The target is a cyclophilin-like domain-containing protein from Alicyclobacillus.

Target sequence: MPRTIELGEDALTIRLSGLTSIAAFKRKIVIPYKFIANVDTAAPNLQSLIRLGGTSIGDIQDGHFWHGEDWYFLSYEHPDKVISLTLNDYYIGDRLYKVIVVGVDSHQDMKAMIEAKLDHH

Starting minibinder sequence: MSEEEKFLEAMFENAVQIMMENGTSEEEAREIIEDGKDELAEYAKKYGFGKTPEEAIRLLLKLLQKDVNNQ

This is the structural model for those sequences.
Amino acid sequence: MPRTIELGEDALTIRLSGLTSIAAFKRKIVIPYKFIANVDTAAPNLQSLIRLGGTSIGDIQDGHFWHGEDWYFLSYEHPDKVISLTLNDYYIGDRLYKVIVVGVDSHQDMKAMIEAKLDHH
Amino acid sequence: MSEEEKFLEAMFENAVQIMMENGTSEEEAREIIEDGKDELAEYAKKYGFGKTPEEAIRLLLKLLQKDVNNQ
């Protein structure tokens, strides 16, 4: 499993492993539910928002991306089989992350479980 | 320690340094490499020997990141 989401009482934890983690320079992201504004199961169309240069060919995304002062973490192979988190005021270091998208198995079930956690906060 | 093992250890140390230069803490970078080192060593056998350890890891990271980074 290159990516997993674990749901804690106050935060979710995203873990990456193997070559996926190496390519993304990231192993663990801990996101308190209070920073999560929205959960979706398809990657947003970020190409109109992210102007990073170059051309992405194919559907694979893995790493940190930016536009202006806003940051995005993307790690997936199939844009319709993801958990996409829209965030408010969430920082990793000094970088403000607006959206985090990760490919996971059972993404629809995961969305429902995350939404249940958000409803209790 | 064999020459291959020395090369791989140097390559892994360079990988950790590169990750730190890009904002990853040393602790996290070492966890990333420890978790994926066998896979990275397999990749290095294909593309990396015949180069310095730093040249090899920079090439391997470019290959891994090719279609995910639009930079």
């Amino acid at each position: 499993m290159p990516r997993t989401i674990e749901l804690g009482e106050d935060a979710l934890t995203i873990r990456l492993s193997g070559l996926t983690s190496i390519a993304a320079f990231k192993r663990k992201i801990v996101i308190p539910y209070k920073f999560i504004a929205n959960v979706d199961t398809a990657a947003p169309n970020l190409q109109s928002l992210i102007r990073l240069g170059g051309t992405s060919i194919g559907d694979i995304q893995d790493g940190h991306f930016w536009h202006g002062e806003d940051w995005y973490f993307l790690s997936y192979e199939h844009p319709d089989k993801v958990i996409s988190l829209t965030l408010n005021d969430y920082y990793i270091g000094d970088r403000l992350y607006k959206v985090i998208v990760v490919g996971v198995d059972s993404h629809q079930d995961m969305k429902a479980m995350i939404e249940a956690k958000l409803d209790h906060h | 320690m064999s020459e291959e093992e020395k090369f791989l250890e140097a390559m892994f140390e360079n990988a950790v340094q590169i990750m730190m230069e890009n904002g990853t803490s040393e602790e996290e970078a070492r966890e990333i490499i420890e978790d994926g080192k066998d896979e990275l060593a397999e990749y290095a056998k294909k593309y990396g020997f015949g180069k310095t350890p730093e040249e090899a890891i920079r090439l391997l990271l470019k290959l891994l990141q090719k279609d995910v980074n639009n930079q």

All structures and binding effects described here were computed, and none was observed in an experiment.

## Candidate 1

N22F+E31L improved predicted binding over the starting design. In the binder's first helix, N22 had touched only target F25. Phenylalanine kept that contact, reached target H64, W71 and R95, and hydrogen-bonded to R95 through its backbone. In the second helix, L31 rested against target R27, which E31 had only grazed. The binder moved, and its D35 lost a salt bridge to R27. A ring among the target's aromatic side chains was a plausible gain, though the pair could not separate the two effects. This became the incumbent.

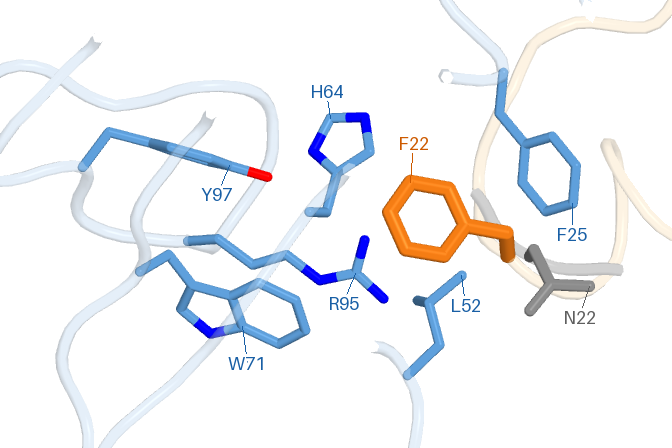
N22F near target F25, H64, W71 and R95, with the old side chain gray, the new one orange and target residues blue. Only one of the repeated predictions is pictured each time, with dashes for its possible hydrogen bonds; the text counts only contacts that most of the models share.

## Candidate 2

E28K+Q65M ranked far worse than the incumbent and was dropped. No reliable complex emerged, so only the old contacts could be read. Binder E28, in the second helix, had formed a salt bridge with target K26 and a hydrogen bond to the backbone of R27. Binder Q65, in the third helix, had hydrogen-bonded to the backbone of target A23. Lysine brought positive charge to a basic patch and methionine lacked glutamine's amide, so either could have been responsible.

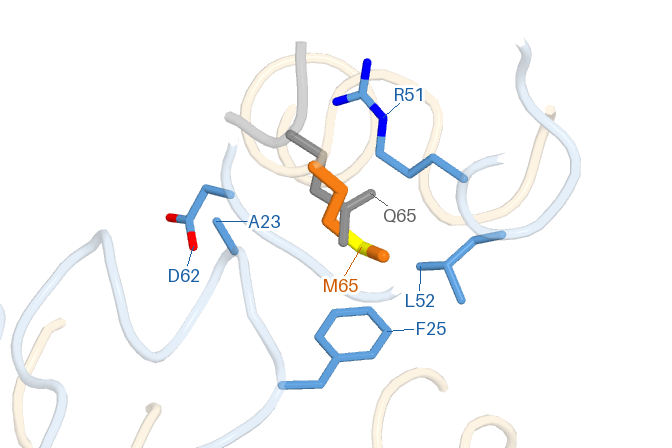
Q65M overlaid on the earlier complex, near target A23, F25 and D62.

## Candidate 3

With Q71H, the modelled interaction got stronger. Neither glutamine nor histidine at the binder's C-terminus made lasting contact with the target, so the contacts did not explain the gain. H71 joined F22 and L31 in the incumbent.

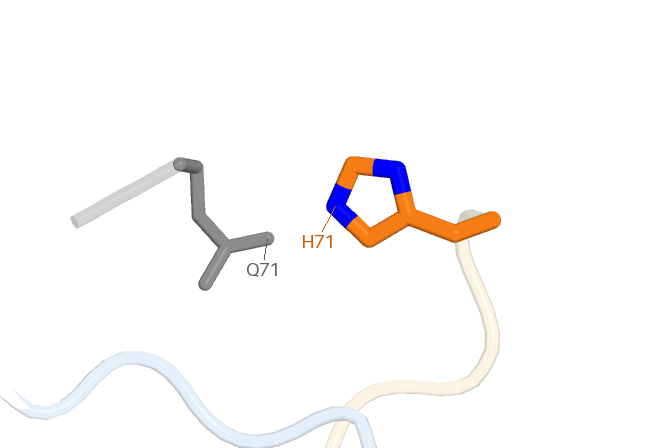
Q71H, with the old binder overlaid on the new complex and no target residue close enough to draw.

## Candidate 4

F22H greatly reduced predicted binding. Histidine still touched target F25 but lost H64, W71 and R95, including the backbone hydrogen bond. The binder repositioned and picked up contacts elsewhere, with target L19, I22 and F65, without making up the loss. A ring alone was apparently insufficient when it was smaller and more polar. F22 stayed.

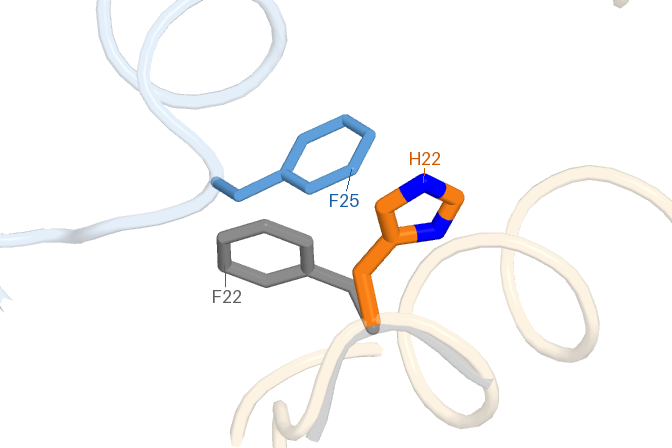
F22H beside target F25, with the old binder overlaid on the new complex.

## Candidate 5

L61I+N69L left predicted binding essentially unchanged. In the binder's third helix, isoleucine lay against target F25 as leucine had, consistent with a contact that accepted either aliphatic shape. Position 69, in the binder's tail, had no persistent target contact before or after. Neither mutation was kept.

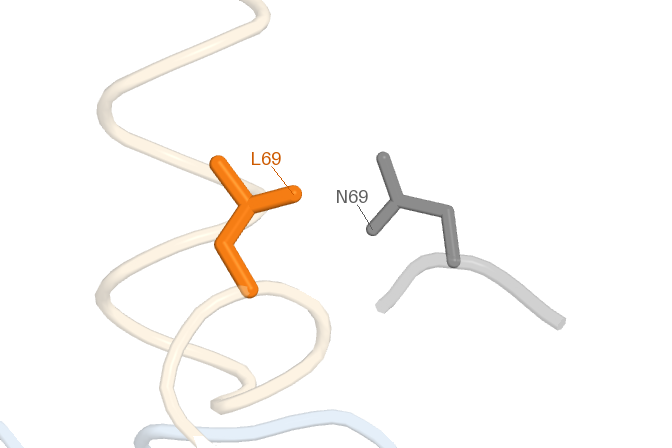
N69L, with the old binder overlaid on the new complex and no target residue within drawing range.

## Candidate 6

The modelled interaction became much weaker with L64A. From the binder's third helix, L64 had leaned on L19 in a short target helix. Alanine lost that contact and only brushed target A23 and D62, and the binder settled differently. Leucine's nonpolar bulk probably helped seat the helix, and the incumbent retained it.

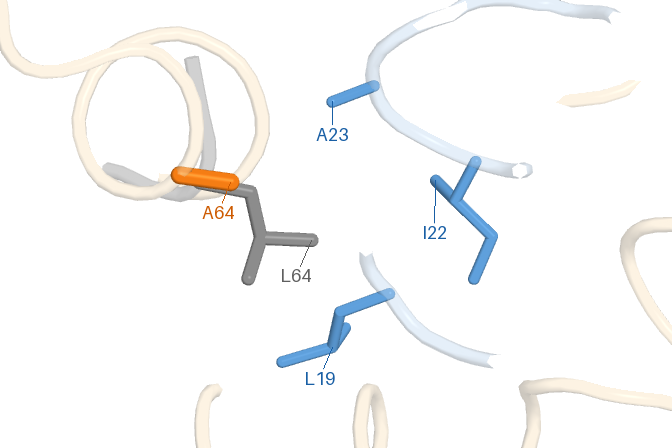
L64A near target L19, I22 and A23.

## Candidate 7

E28Y+E39N ranked far below the incumbent. Both positions lay in the binder's second helix, where E28 had touched target R27 and hydrogen-bonded to its backbone, and E39 had rested on target L19. The variant yielded no trustworthy arrangement in which to read new contacts. Tyrosine may have fitted poorly at R27, or asparagine may have been too short for L19, and the pair also removed two negative charges. Both glutamates stayed.

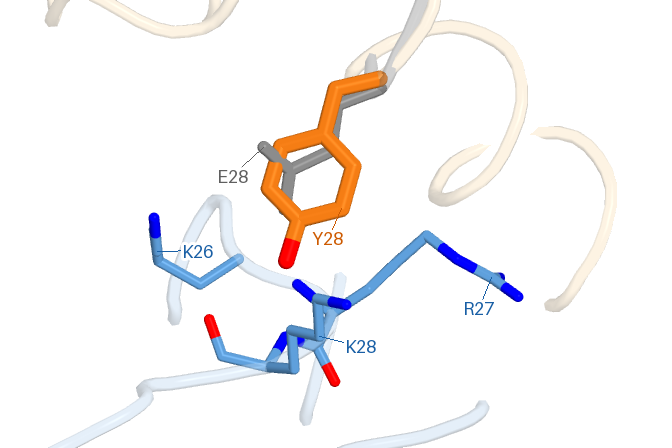
E28Y overlaid on the earlier complex, near target K26, R27 and K28.

## Candidate 8

For I18L+F22R, predicted binding was sharply reduced. Both mutations were in the binder's first helix. L18 only skimmed target F25, against which I18 had sat firmly. R22 kept F25 but lost target H64, W71 and R95, and the binder moved, bringing its I33 onto target I22. A flexible, positive side chain was probably a poor match for an aromatic patch bordered by arginine, although I18L may have contributed. The pair was discarded.

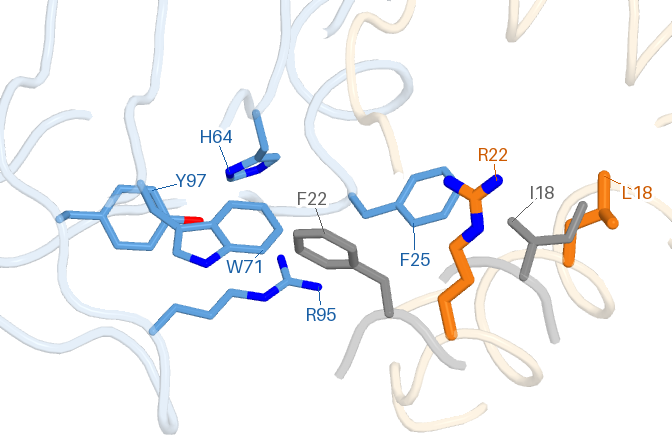
F22R and I18L, with target F25, H64, W71, R95 and Y97.

## Candidate 9

F22N, which restored the starting residue, ranked far worse. The binder changed position, and asparagine touched only target F25, without the contacts to H64 and W71 or the backbone hydrogen bond to R95. Because L31 and H71 remained, this reversion isolated the value of phenylalanine in the incumbent, although it left the benefit of E31L unresolved. F22 was retained.

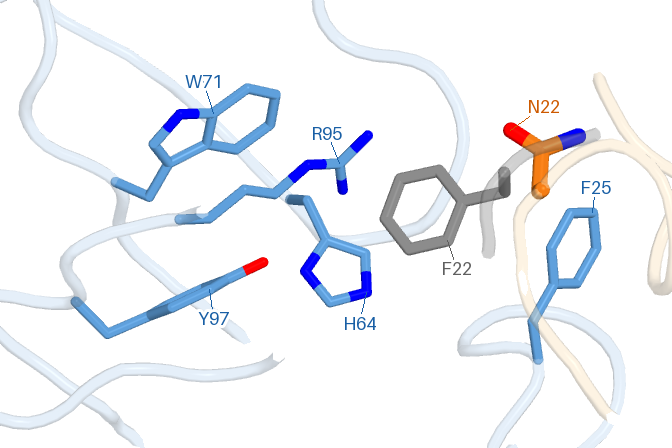
F22N, with target F25, H64, W71, R95 and Y97.

## Candidate 10

D67G+N69L strengthened the modelled interaction. Neither tail position had held a steady target contact, and afterwards G67 merely grazed target D62 while L69 stayed clear. The new contacts appeared elsewhere: binder I33 met target I22, and binder L40 and H71 met target L19. Glycine may have let the tail bend toward the target, or removed a negative charge near D62. N69L had been part of a neutral pair earlier, which hinted at D67G without isolating it. Both mutations entered the incumbent.

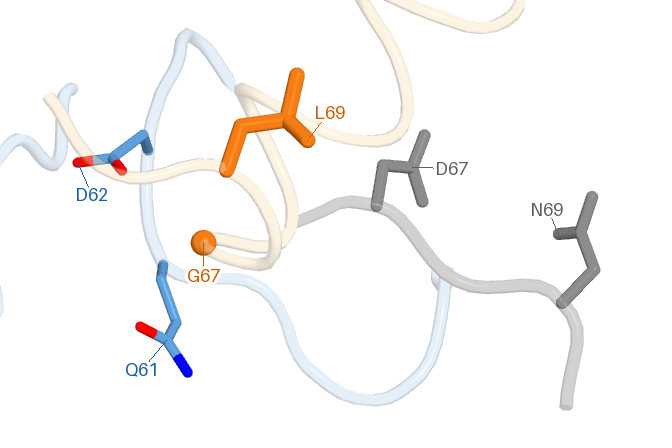
N69L and D67G with target Q61 and D62, the old binder overlaid on the new complex.

## Candidate 11

Predicted binding fell steeply with I32E+K66R. In the binder's second helix, I32 had nestled among target S21, I22, F25, K26 and R27. Glutamate kept most of these and hydrogen-bonded to the K26 backbone, but lost target I22, as did binder L40. In the third helix, R66 touched target I57 just as K66 had. The contacts therefore pointed to a charge placed in a largely nonpolar site, though an effect of K66R could not be excluded. The incumbent stood.

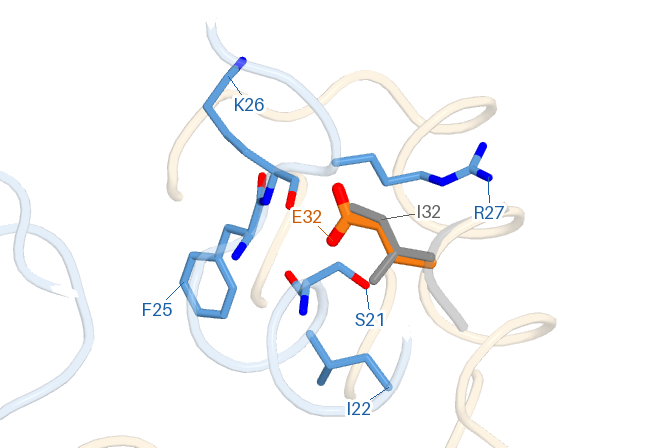
I32E among target S21, I22, F25, K26 and R27.

## Candidate 12

F22M+H71F made the modelled interaction much weaker. Binder M22 reached only target F25, suggesting that hydrophobicity without phenylalanine's ring was insufficient. In the incumbent, binder H71 now lay against target L19 and T20 and hydrogen-bonded to D62. Phenylalanine, whose side chain could not form that bond, lost these contacts and only brushed target E77. Binder I18 also came off target F25, and binder Q65 no longer rested on D62. With both sites disrupted, the cost could not be apportioned, and neither mutation was kept.

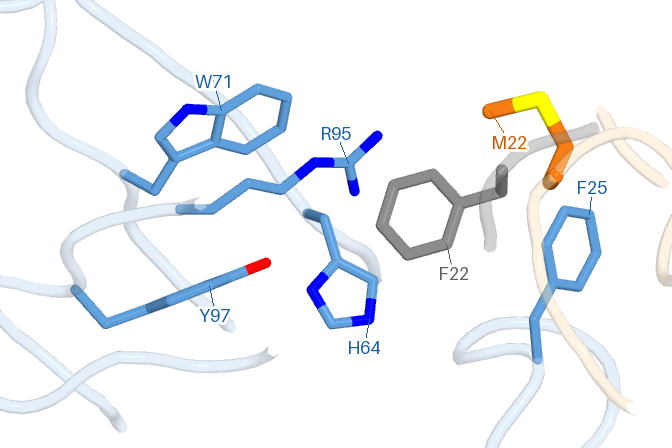
F22M, with target F25, H64, W71, R95 and Y97.

## Candidate 13

F22N+I32W ranked far worse, and the binder had no dependable placement. The pair replaced both the ring that had reached target H64, W71 and R95 and the isoleucine that had sat between target I22 and F25. Tryptophan may have been too large, but F22N had already been very costly alone, so this said little about I32W. Both were set aside.

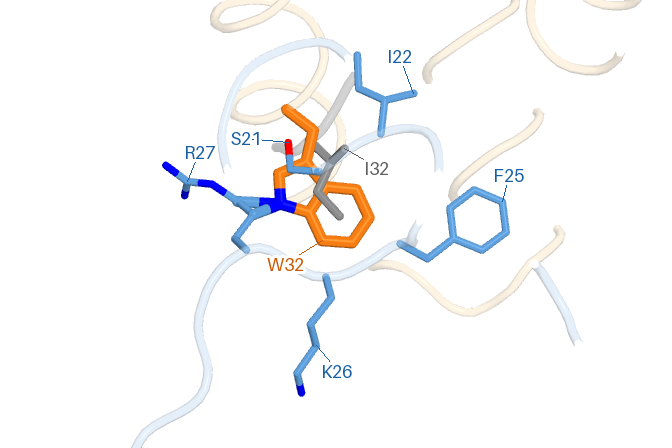
I32W, with target S21, I22, F25, K26 and R27.

## Candidate 14

Q65Y+K66R reduced predicted binding. At the end of the binder's third helix, Y65 kept the main-chain hydrogen bonds to target Q61 and D62 and touched G63, but lost glutamine's hydrogen bond to the A23 backbone. R66 left target I57 and only skirted D59 and Q61. Binder L64 gained contact with target A23. Losing the amide's bond was a plausible cost, though K66R was not tested alone. The incumbent was unchanged.

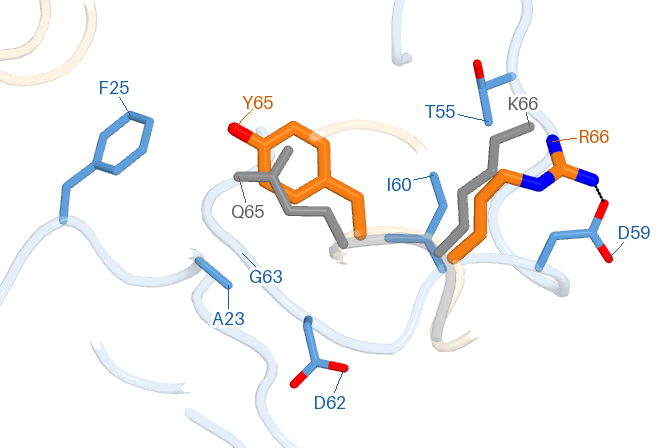
Q65Y and K66R, with target A23, F25, D59, D62 and G63.

## Candidate 15

I32Y alone ranked far worse than the incumbent. No credible complex was predicted, leaving no new contacts to compare with isoleucine's fit against target S21, I22 and the F25–R27 loop. Together with the glutamate and tryptophan variants, this suggested a site suited to a compact, nonpolar side chain. I32 remained.

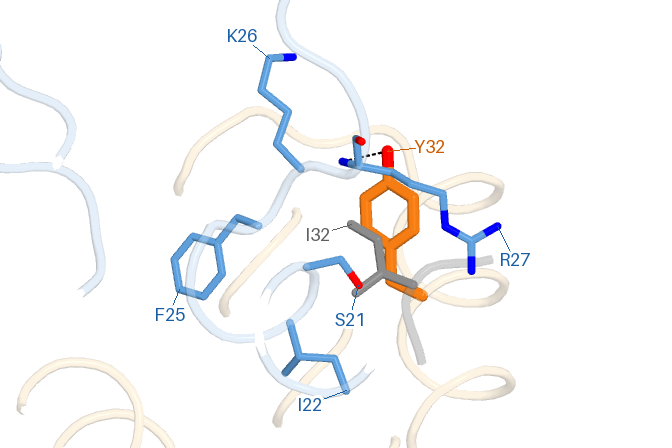
I32Y, with target S21, I22, F25, K26 and R27.

## Candidate 16

With E28L+L40I, both in the binder's second helix, predicted binding was greatly reduced. L28 still touched target R27 but could not hydrogen-bond to its backbone, and I40 kept target I22 while losing L19. Binder L31, Y43 and Q65 also lost contacts with target R27, L19 and D62, respectively. A restored salt bridge from binder D35 to R27 and a contact from binder L64 to target A23 did not compensate. Either mutation could have loosened the fit, and neither was adopted.

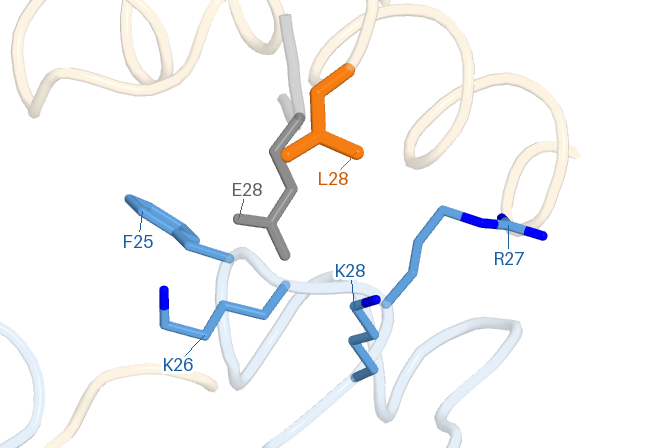
E28L near target F25, K26, R27 and K28.

## The final design and the target's preferences

The best design was candidate 10, carrying N22F+E31L+D67G+N69L+Q71H. It ranked far better than the starting design, and its interface was predicted with confidence.

Final sequence: MSEEEKFLEAMFENAVQIMMEFGTSEEEARLIIEDGKDELAEYAKKYGFGKTPEEAIRLLLKLLQKGVLNH

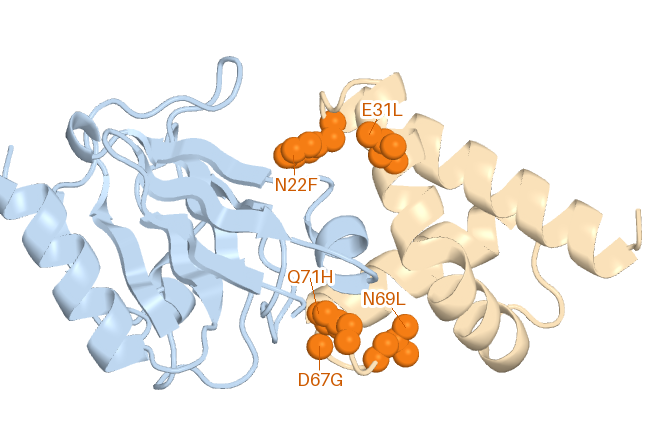
The whole final complex, with the target pale blue, the binder pale orange and the side chains that differ from the start as orange spheres.

The predictions favored a binder that enclosed target F25 and covered the nearby L19 and I22 with nonpolar side chains. Single mutations gave the clearest evidence for binder F22, I32 and L64. Position 22 needed phenylalanine's large nonpolar ring, the only side chain tried that reached target H64, W71 and R95. Position 32 favored compact isoleucine, and position 64 needed more bulk than alanine to reach target L19. Binder I18, M19, I33, L40, Y43 and L61 completed this surface, with position 61 apparently tolerating isoleucine.

Around it, the predictions favored binder E28 and Q65, whose side chains hydrogen-bonded to the target backbone at R27 and A23, although both were only replaced in paired mutations. They also favored L31 against target R27 and a tail with G67, L69 and H71, its histidine reaching target L19, T20 and D62. Of these, only H71 was introduced alone.

The changes to avoid, by these predictions, were polar, charged or non-aromatic residues at binder position 22, large rings or negative charge at 32, truncation at 64 and, less certainly, loss of the hydrogen-bonding side chains at 28, 65 and 71.